# Nanobody mutations against tRNA pseudouridine synthase A

The target is tRNA pseudouridine synthase A from Saprospirales, or possibly one domain of it, an enzyme that converts uridine in tRNA to pseudouridine.

Target sequence: MKVTRYAVELAYRGTAYAGWQRQPNAVSVEETIDTALITILGSPVKLVGCGRTDAGVHASQYVAHFDYAGDLPKRLLARLNRYLPDDIALSGIFGVPPEMHARFSATGRSYTYRISLVKDPFRTDTVAWLPALKHLDREAMRAAAAVVLEYDEFAPFCKTNSDAFTMKCNVTESRWQFDGTEMVYHISANRFLRGMVRLIVGMCLQVGAGKLELSAVRTALDRQQRLPKPLSAPAAGLFLSQVRYADRGSWIDIL

Starting nanobody: EVQLVESGGGLVQAGDSLRLSCTASGRVSDIYLVAWFRQAPGKEREFVSVIELIDGATDYADSVRGRFSISADSAKNTVYLQMNSLKPEDTAVYYCAVNLDQVRPSIYKESSYDHWGQGTQVTVSS

Here is the predicted structure of the unmutated complex.
């Protein structure tokens, strides 16, 4: 049997999950989809994701790959979607070259961070409502986001104190979008450090609240040192919104 | 620029273990991926393993999965390939290679790597 590599595009609401990555004593998105694949395909399949997401973080677009010997069953996408919980949906399955790797072939990723200034009972877990933060200065928040574009190393915005080889990221988009009581942060880069987006949003919120001077942010970035009081914004507001691949147009839709 | 020095090769018997080292110098903060490739006599160079330095994600060729383990020590600017349960077919020159540019078509292809070490010989006798 010839082994073929397939890419899967999907979305998920992360509220009920301990992130994407399989964990020994917690439910993950990866494990949930693996179980569905093994059940429907009737053979061992190992899903490889495009990256980790923290517990409670969402994805409006996520990519994974798996290898399978032989032809896929007809209507596989529909069967998977009927099997999966309501908070996970597959949008496509594609034939890809054997050298495509969901994580390593990605050329860039984008996130959005969603904040509502009004409590919303219809979005209890897919938006951040932060009632302790009052009187946010929106122009200060725009300025804080713009500072991110001036740098290429981001040690102040890394969740671990790790001795990683590099803190380099090429950030190509960092901006706030304000619409009435809604605030959305947009960020795009070739890669991200662990916890990076939530720490950047936390910084923007502190600057907007007058609790952190932009000059202190610049000093931390210039010196590659922690901020005085780092804040990680809640997971509920964070969405992985895009994963980019140079060869995406060559992927063959199996549906 | 970036320079790479492999070490740890040698002659061993089937079933033995070896640990290869790849030490990077120069502009090491630019390194995104470190990979091991190998070339057996009379064969093309083939992918063995890769590690992403930012968060430690790895991949392996099927022929070595479960036997080889790649890891990094950022304090020493060194990547290791732990090779367990060695077989005669693992006999090859092992090369480390680095990728500095995140736009690449495949981690499995030599063309995705910008700098290469000189290689270290591993010989596994039966």
């Amino acid at each position: 049997m010839k082994v073929t590599r397939y890419a899967v595009e999907l979305a998920y609401r992360g509220t009920a999950y301990a992130g994407w990555q399989r964990q020994p004593n917690a439910v993950s998105v990866e494990e949930t989809i693996d179980t569905a694949l093994i059940t429907i395909l009737g053979s061992p399949v190992k899903l490889v994701g495009c990256g980790r997401t923290d517990a409670g973080v969402h994805a409006s677009q996520y990519v994974a790959h798996f290898d399978y010997a032989g032809d896929l069953p007809k209507r596989l996408l529909a069967r998977l979607n009927r099997y999966l919980p309501d908070d996970i949906a597959l949008s496509g399955i594609f034939g890809v070259p054997p050298e495509m790797h969901a994580r390593f072939s990605a050329t860039g990723r984008s996130y959005t961070y969603r904040i509502s200034l009004v409590k919303d009972p219809f979005r209890t877990d897919t938006v951040a409502w932060l009632p302790a933060l009052k009187h946010l200065d929106r122009e200060a928040m725009r300025a804080a986001a713009a500072v991110v574009l001036e740098y290429d190393e981001f040690a102040p915005f890394c969740k671990t104190n790790s001795d990683a080889f590099t803190m380099k990221c090429n950030v190509t988009e960092s901006r706030w979008q304000f619409d009435g009581t809604e605030m959305v942060y947009h960020i795009s880069a070739n890669r991200f450090l662990r916890g990076m987006v939530r720490l950047i949003v936390g910084m923007c919120l502190q600057v907007g609240a007058g609790k952190l001077e932009l000059s202190a942010v610049r000093t931390a970035l210039d010196r590659q040192q922690r901020l005085p009081k780092p804040l990680s914004a809640p997971a509920a507001g964070l969405f992985l919104s895009q994963v980019r691949y140079a060869d995406r147009g060559s992927w063959i839709d199996i549906l | 620029e970036v320079q790479l020095v492999e070490s740890g090769g040698g002659l061993v018997q089937a079933g033995d273990s070896l640990r290869l080292s790849c030490t990077a110098s120069g502009r090491v903060s630019d390194i995104y991926l470190v990979a091991w490739f190998r070339q057996a006599p009379g064969k093309e160079r083939e992918f063995v393993s890769v590690i992403e330095l930012i968060d430690g994600a790895t991949d392996y060729a099927d022929s070595v999965r479960g036997r080889f383990s790649i890891s990094a020590d950022s304090a020493k600017n060194t990547v290791y390939l732990q090779m367990n349960s060695l077989k005669p077919e693992d006999t090859a020159v092992y090369y480390c290679a680095v990728n500095l540019d995140q736009v690449r078509p495949s981690i499995y292809k030599e063309s995705s790597y910008d700098h290469w070490g000189q290689g270290t010989q591993v010989t596994v006798s039966s």

The site consists mostly of loops, where the target's Phe104 and Phe165 lie among charged residues such as Glu99, Arg103 and Lys168. Numbering is sequential along each chain, with no antibody scheme. All structures here, and all verdicts on whether binding strengthens, weakens or holds, come from computation rather than measurement. Each mutant is compared with its parent, the best design up to that point.

## CDR2 and CDR3

What happens when the binder receives L53A in CDR2 and K109R in CDR3?

Prediction: The pair is advantageous, and this mutant becomes the parent. Leu53 rested against target Phe165; Ala53 keeps that contact and adds a hydrogen bond between the two backbones, perhaps because a smaller side chain lets them approach. Lys109 only grazed target Glu99, whereas Arg109 forms a salt bridge with it. Either mutation could contribute.

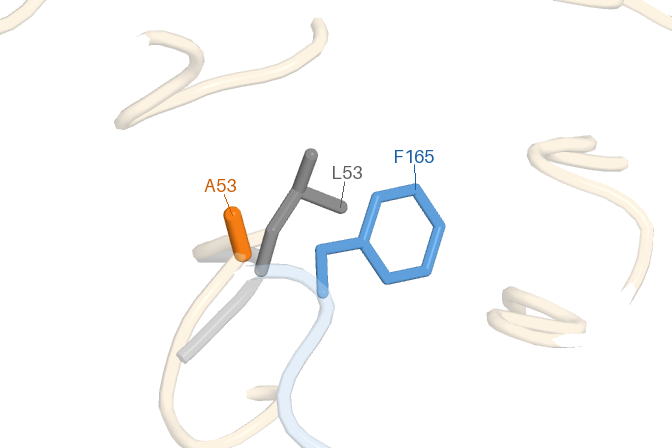
L53A beside target Phe165, with the old side chain gray, the new one orange and target residues blue. The close-ups each come from a single predicted structure, whose polar contacts are dashed; the text counts only contacts that most of the models share.

How does CDR3 respond to D101L with V103P?

Prediction: Both together are tolerated, with no clear change, so the parent stays. Binder position 101 makes no lasting contact as aspartate or leucine. Pro103 meets target Thr107, which Val103 did not, without evident benefit.

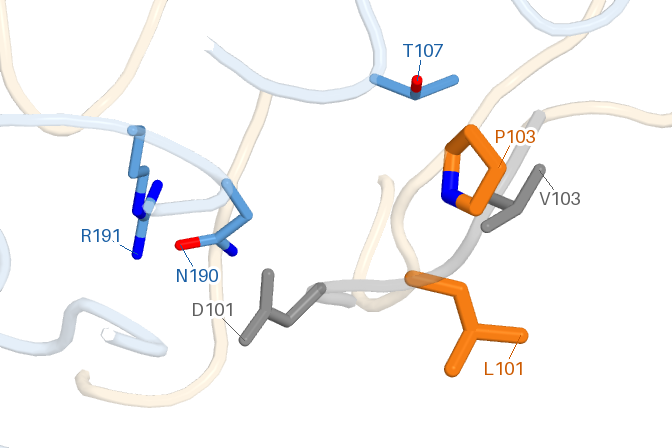
V103P and D101L with target Thr107, Asn190 and Arg191.

## CDR1 and CDR3

What follows from S29I in CDR1 combined with I107M in CDR3?

Prediction: The combination is severely damaging and is dropped. Ile29 keeps the serine's backbone hydrogen bond to target Thr166 but sets a hydrocarbon against charged target Glu153. Met107 retains the isoleucine's contact with target Phe104 and also touches His101. A polar mismatch or the more flexible methionine could be costly, but their effects cannot be separated.

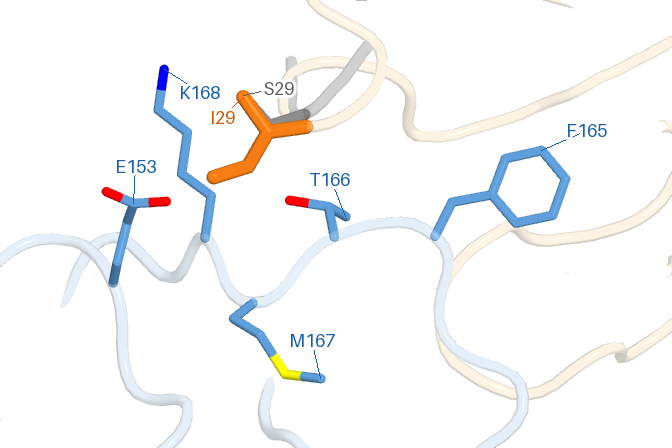
S29I with target Glu153, Phe165, Thr166 and Lys168.

Does D101N, alone in CDR3, alter the result?

Prediction: It is tolerated, and the parent is unchanged. Neither Asp101 nor Asn101 of the binder steadily engages the target, which suggests that charge matters little here.

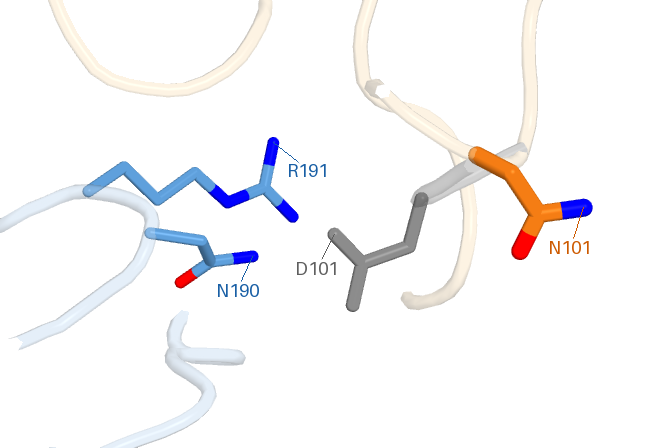
D101N with target Asn190 and Arg191.

What does V34I do in CDR1?

Prediction: V34I is advantageous and is carried forward. Val34 had no consistent target contact, and Ile34 just brushes target Phe165, while binder Ile54 loses contact with target Thr166. The extra carbon may improve local packing, though these contacts hardly explain the gain.

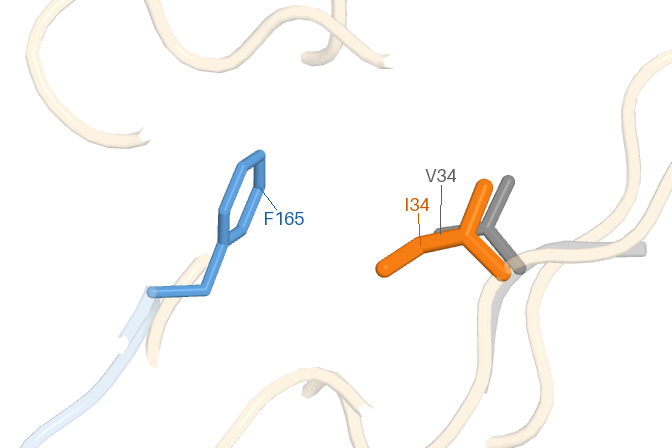
V34I near target Phe165.

How does S29D fare in the same loop?

Prediction: It is damaging and is not kept. Asp29 preserves the backbone hydrogen bond to target Thr166 and touches target Lys168, but brings a negative charge close to target Glu153. Repulsion, which neutral serine avoids, is the likely cost.

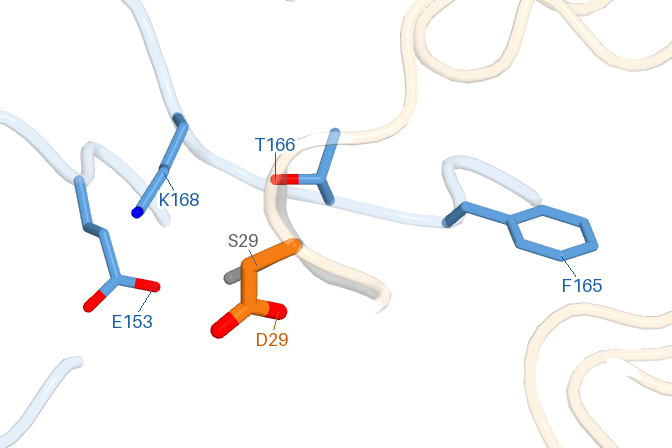
S29D with target Glu153, Thr166 and Lys168.

What comes of pairing L33V in CDR1 with Q102G in CDR3?

Prediction: The pair is strongly advantageous, giving a new parent. Val33 lies against target Phe104 as Leu33 did, and binder position 102 has no stable contact before or after. Elsewhere, binder Tyr32 gains packing and a hydrogen bond with target Asn190, and Ile54 regains target Thr166, while Asp55 and Ala57 lose some packing. Smaller residues may let the loops settle differently, but neither mutation can be credited alone.

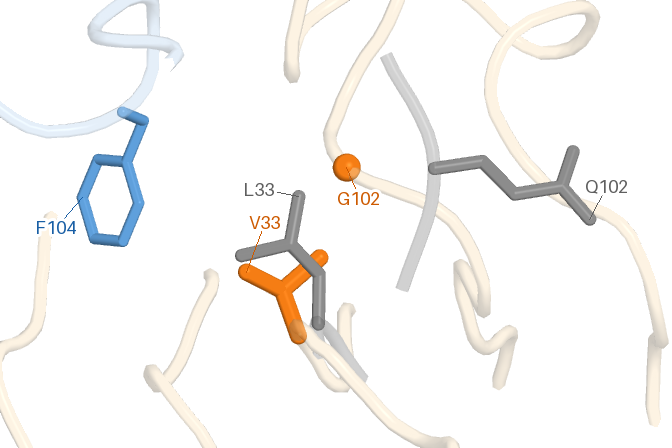
L33V and Q102G with target Phe104.

## CDR2 and the contact with target Lys168

What is the effect of G56S with D59E in CDR2?

Prediction: They are tolerated, leaving the parent in place. Unlike Gly56, Ser56 lightly touches target Arg52 and Asp163. Glu59 keeps the aspartate's hydrogen bond to target His101 and adds packing there, while binder Asp55 loses its backbone hydrogen bond to target Arg194. These small changes may offset one another.

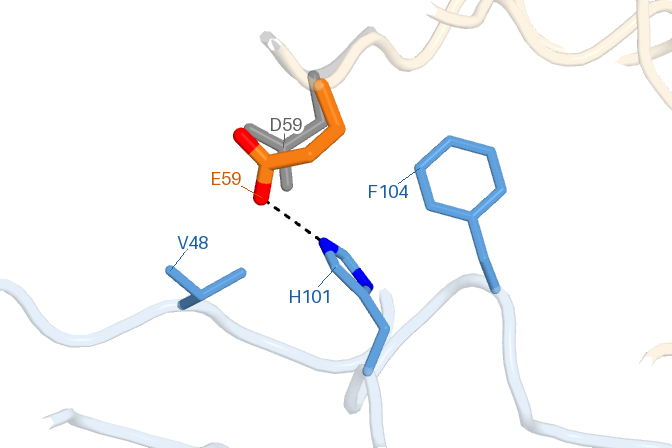
D59E with target His101 and Phe104.

What if CDR1 receives D30W?

Prediction: The mutation is highly damaging and is discarded. Asp30 formed a salt bridge with target Lys168; Trp30 leans on that lysine but cannot balance its charge. Binder Tyr32 also loses target Asn190, and Asp55 its bond to target Arg194. The missing charge and added bulk are both plausible causes.

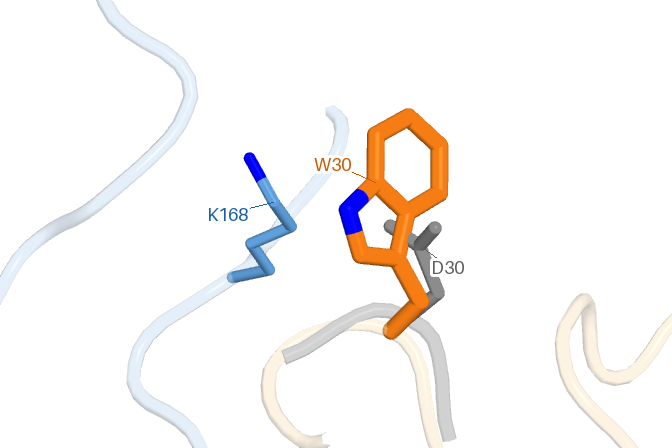
D30W beside target Lys168.

How does T58D in CDR2 compare?

Prediction: It is tolerated but does not replace the parent. Thr58 only skimmed target Phe104, and Asp58 makes no persistent contact. The binder's Tyr32 and Asp55 lose the same links as with D30W, so those links appear dispensable.

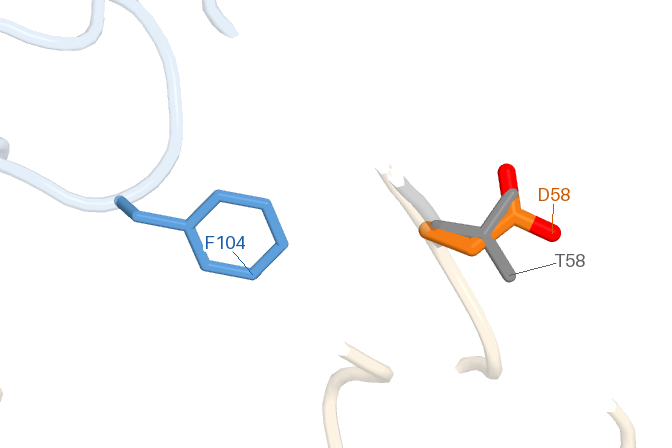
T58D near target Phe104.

What happens when CDR2 takes I54F and T58I?

Prediction: Together they are very damaging, and the parent stands. Ile54 nestled among target Thr166, Arg191 and Leu193; Phe54 trades Thr166 for Phe192, and binder Ile31 loses its backbone hydrogen bond to target Arg191. Ile58 grazes target Phe104 as threonine did. An oversized ring at 54 is the likelier culprit, though it is not tested alone.

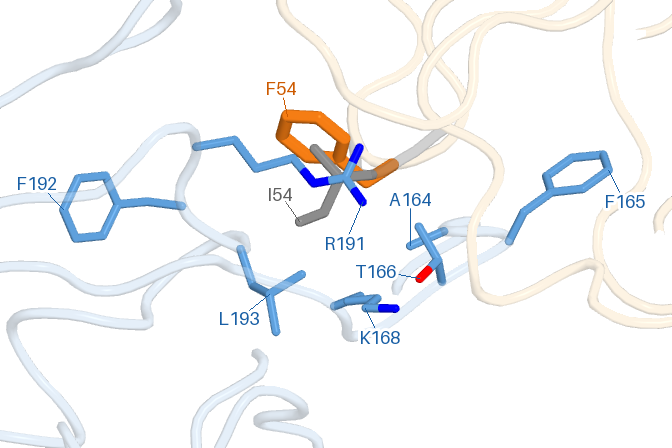
I54F with target Thr166, Arg191, Phe192 and Leu193.

## Around target Arg5, Phe165 and Lys168

What does Y108K do in CDR3?

Prediction: Y108K is severely damaging and is rejected. Tyr108 hydrogen-bonds to target Arg5 and rests on target Glu99. Lys108 holds neither, and binder Ile107 loses target His101. Lysine might seem a partner for Glu99, but it lacks the ring and hydroxyl, and Arg5 may repel it.

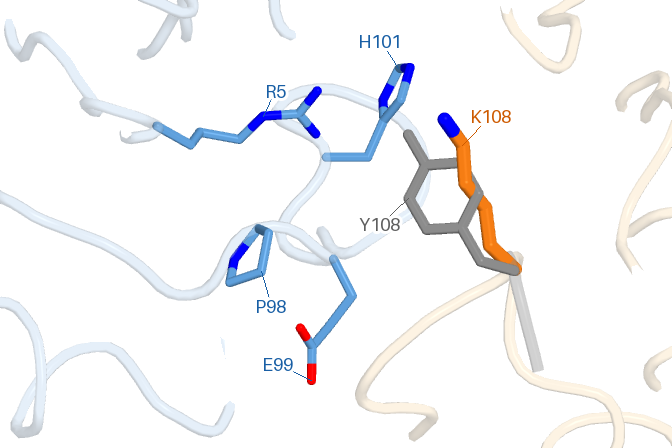
Y108K with target Arg5, Pro98, Glu99 and His101.

What does A53L, restoring the original CDR2 residue, do in this parent?

Prediction: The reversal is strongly damaging, so alanine stays. Leu53 touches target Phe165, but Ala53's backbone hydrogen bond to it disappears, as does the one between binder Ile31 and target Arg191. This mutant isolates position 53 and supports the idea that bulk there holds the backbones apart.

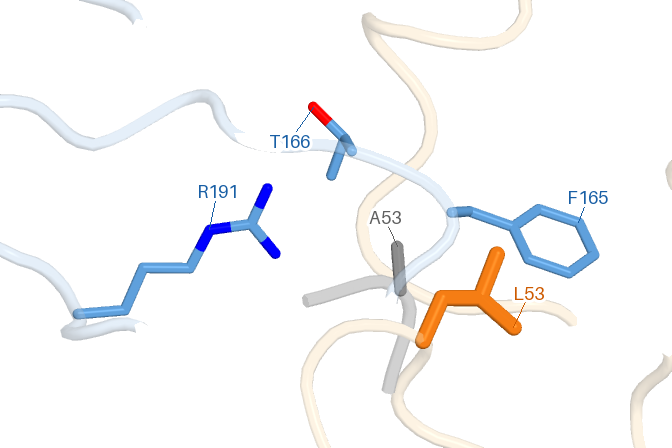
A53L with target Phe165, Thr166 and Arg191.

What about D30E in CDR1?

Prediction: It is tolerated, and the parent is retained. Glu30 keeps the aspartate's salt bridge to target Lys168 and adds packing against it. Set beside D30W, this suggests that the negative charge matters more than exact side-chain length.

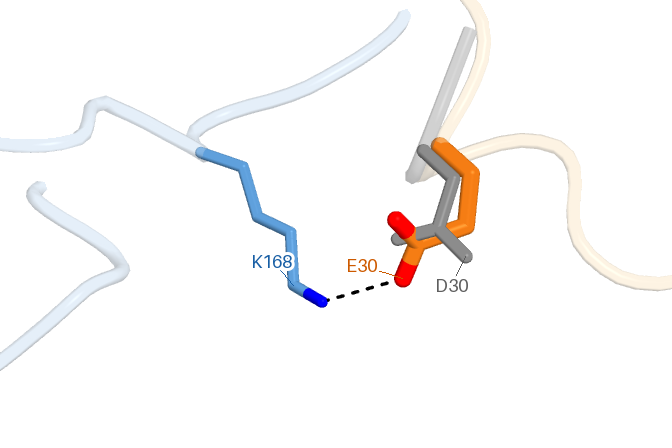
D30E beside target Lys168.

How does A53Y in CDR2 fare together with Y108K in CDR3?

Prediction: This mutant is highly damaging and is set aside. The parent bonds to target Phe165 through Ala53 and to target Arg5 through Tyr108, but the mutant cannot be placed reliably on the target, so its contacts are unknown. Y108K is already very costly alone, leaving the share of Tyr53 uncertain.

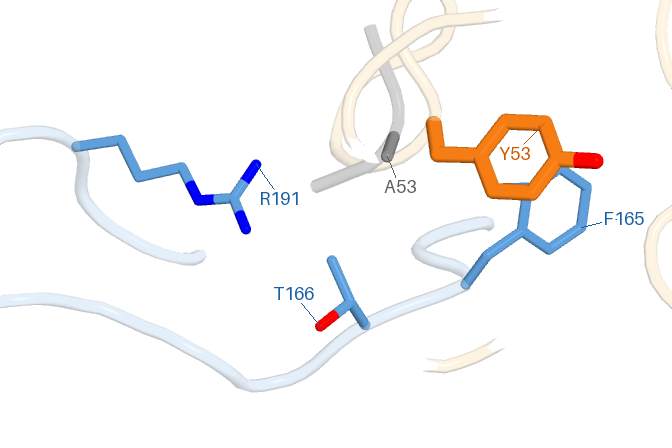
A53Y with target Phe165, Thr166 and Arg191.

What results from D55E in CDR2 plus Y108P in CDR3?

Prediction: The pair is severely damaging and is not adopted. Glu55 keeps the salt bridge to target Arg103 but loses the backbone hydrogen bond to Arg194, a loss tolerated earlier. Pro108 still touches target Glu99 but lacks the tyrosine's bond to Arg5, and may distort its loop. Suspicion falls on proline, without a separate test.

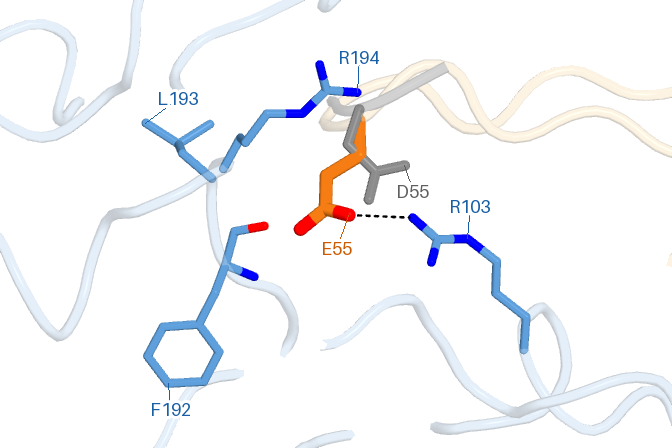
D55E with target Arg103, Leu193 and Arg194.

What is the effect of D30S in CDR1 with Y108W in CDR3?

Prediction: The combination is very damaging, and the parent remains. Ser30 reduces the salt bridge with target Lys168 to a hydrogen bond. Trp108, although aromatic, keeps neither of the tyrosine's contacts, and binder Ser106 loses target Glu99. Both mutations may contribute.

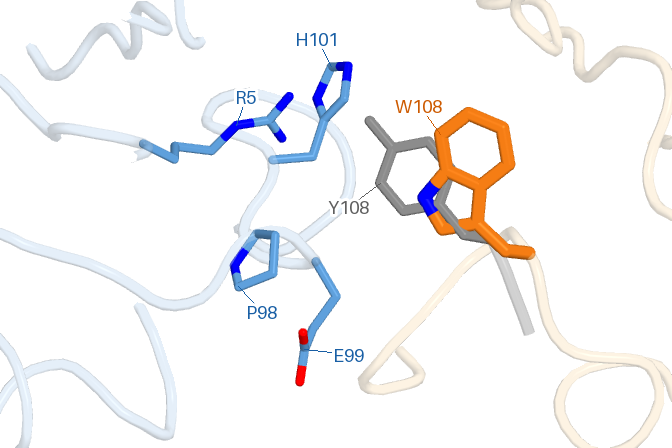
Y108W with target Arg5, Pro98, Glu99 and His101.

## The whole interface

The best design carries L33V, V34I, L53A, Q102G and K109R. It is predicted to bind far better than the starting nanobody, and its modelled interface is confident.

Final nanobody: EVQLVESGGGLVQAGDSLRLSCTASGRVSDIYVIAWFRQAPGKEREFVSVIEAIDGATDYADSVRGRFSISADSAKNTVYLQMNSLKPEDTAVYYCAVNLDGVRPSIYRESSYDHWGQGTQVTVSS

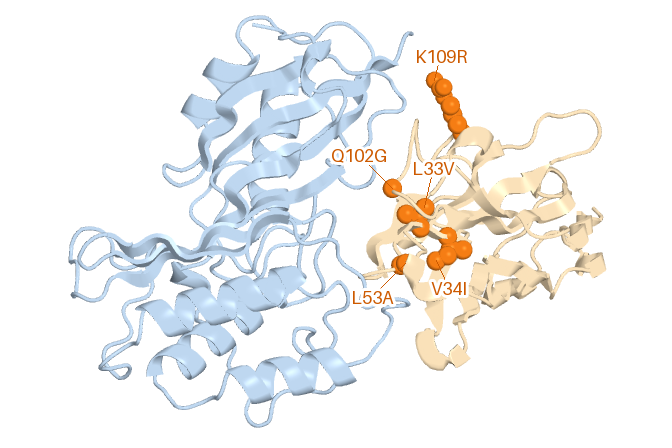
The final complex, with the target pale blue, the binder pale orange and side chains that differ from the start as orange spheres.

## What this target wants from a binder

The predictions favor a small residue at binder position 53, where alanine permits backbone pairing with target Phe165. They favor an acid at 30, aspartate or glutamate, for target Lys168, and tyrosine at 108 for target Arg5 and Glu99.

Aliphatic side chains provide much of the modelled packing: binder Val33, Val50 and Ile107 meet target Phe104, and Ile54 lies against target Arg191 and Leu193. Binder Glu52 and Asp55 pair with target Arg103, and Arg109 with target Glu99, although their individual worth is untested. Isoleucine is favored over valine at 34, while Val33 and Gly102 are supported only as a pair. Binder positions 58 and 101 appear permissive.

The predictions argue against leucine at 53, tryptophan at 30, lysine at 108 and a negative charge at 29, next to target Glu153. Other replacements of Tyr108, and phenylalanine at 54, fare badly in combination and also look best avoided.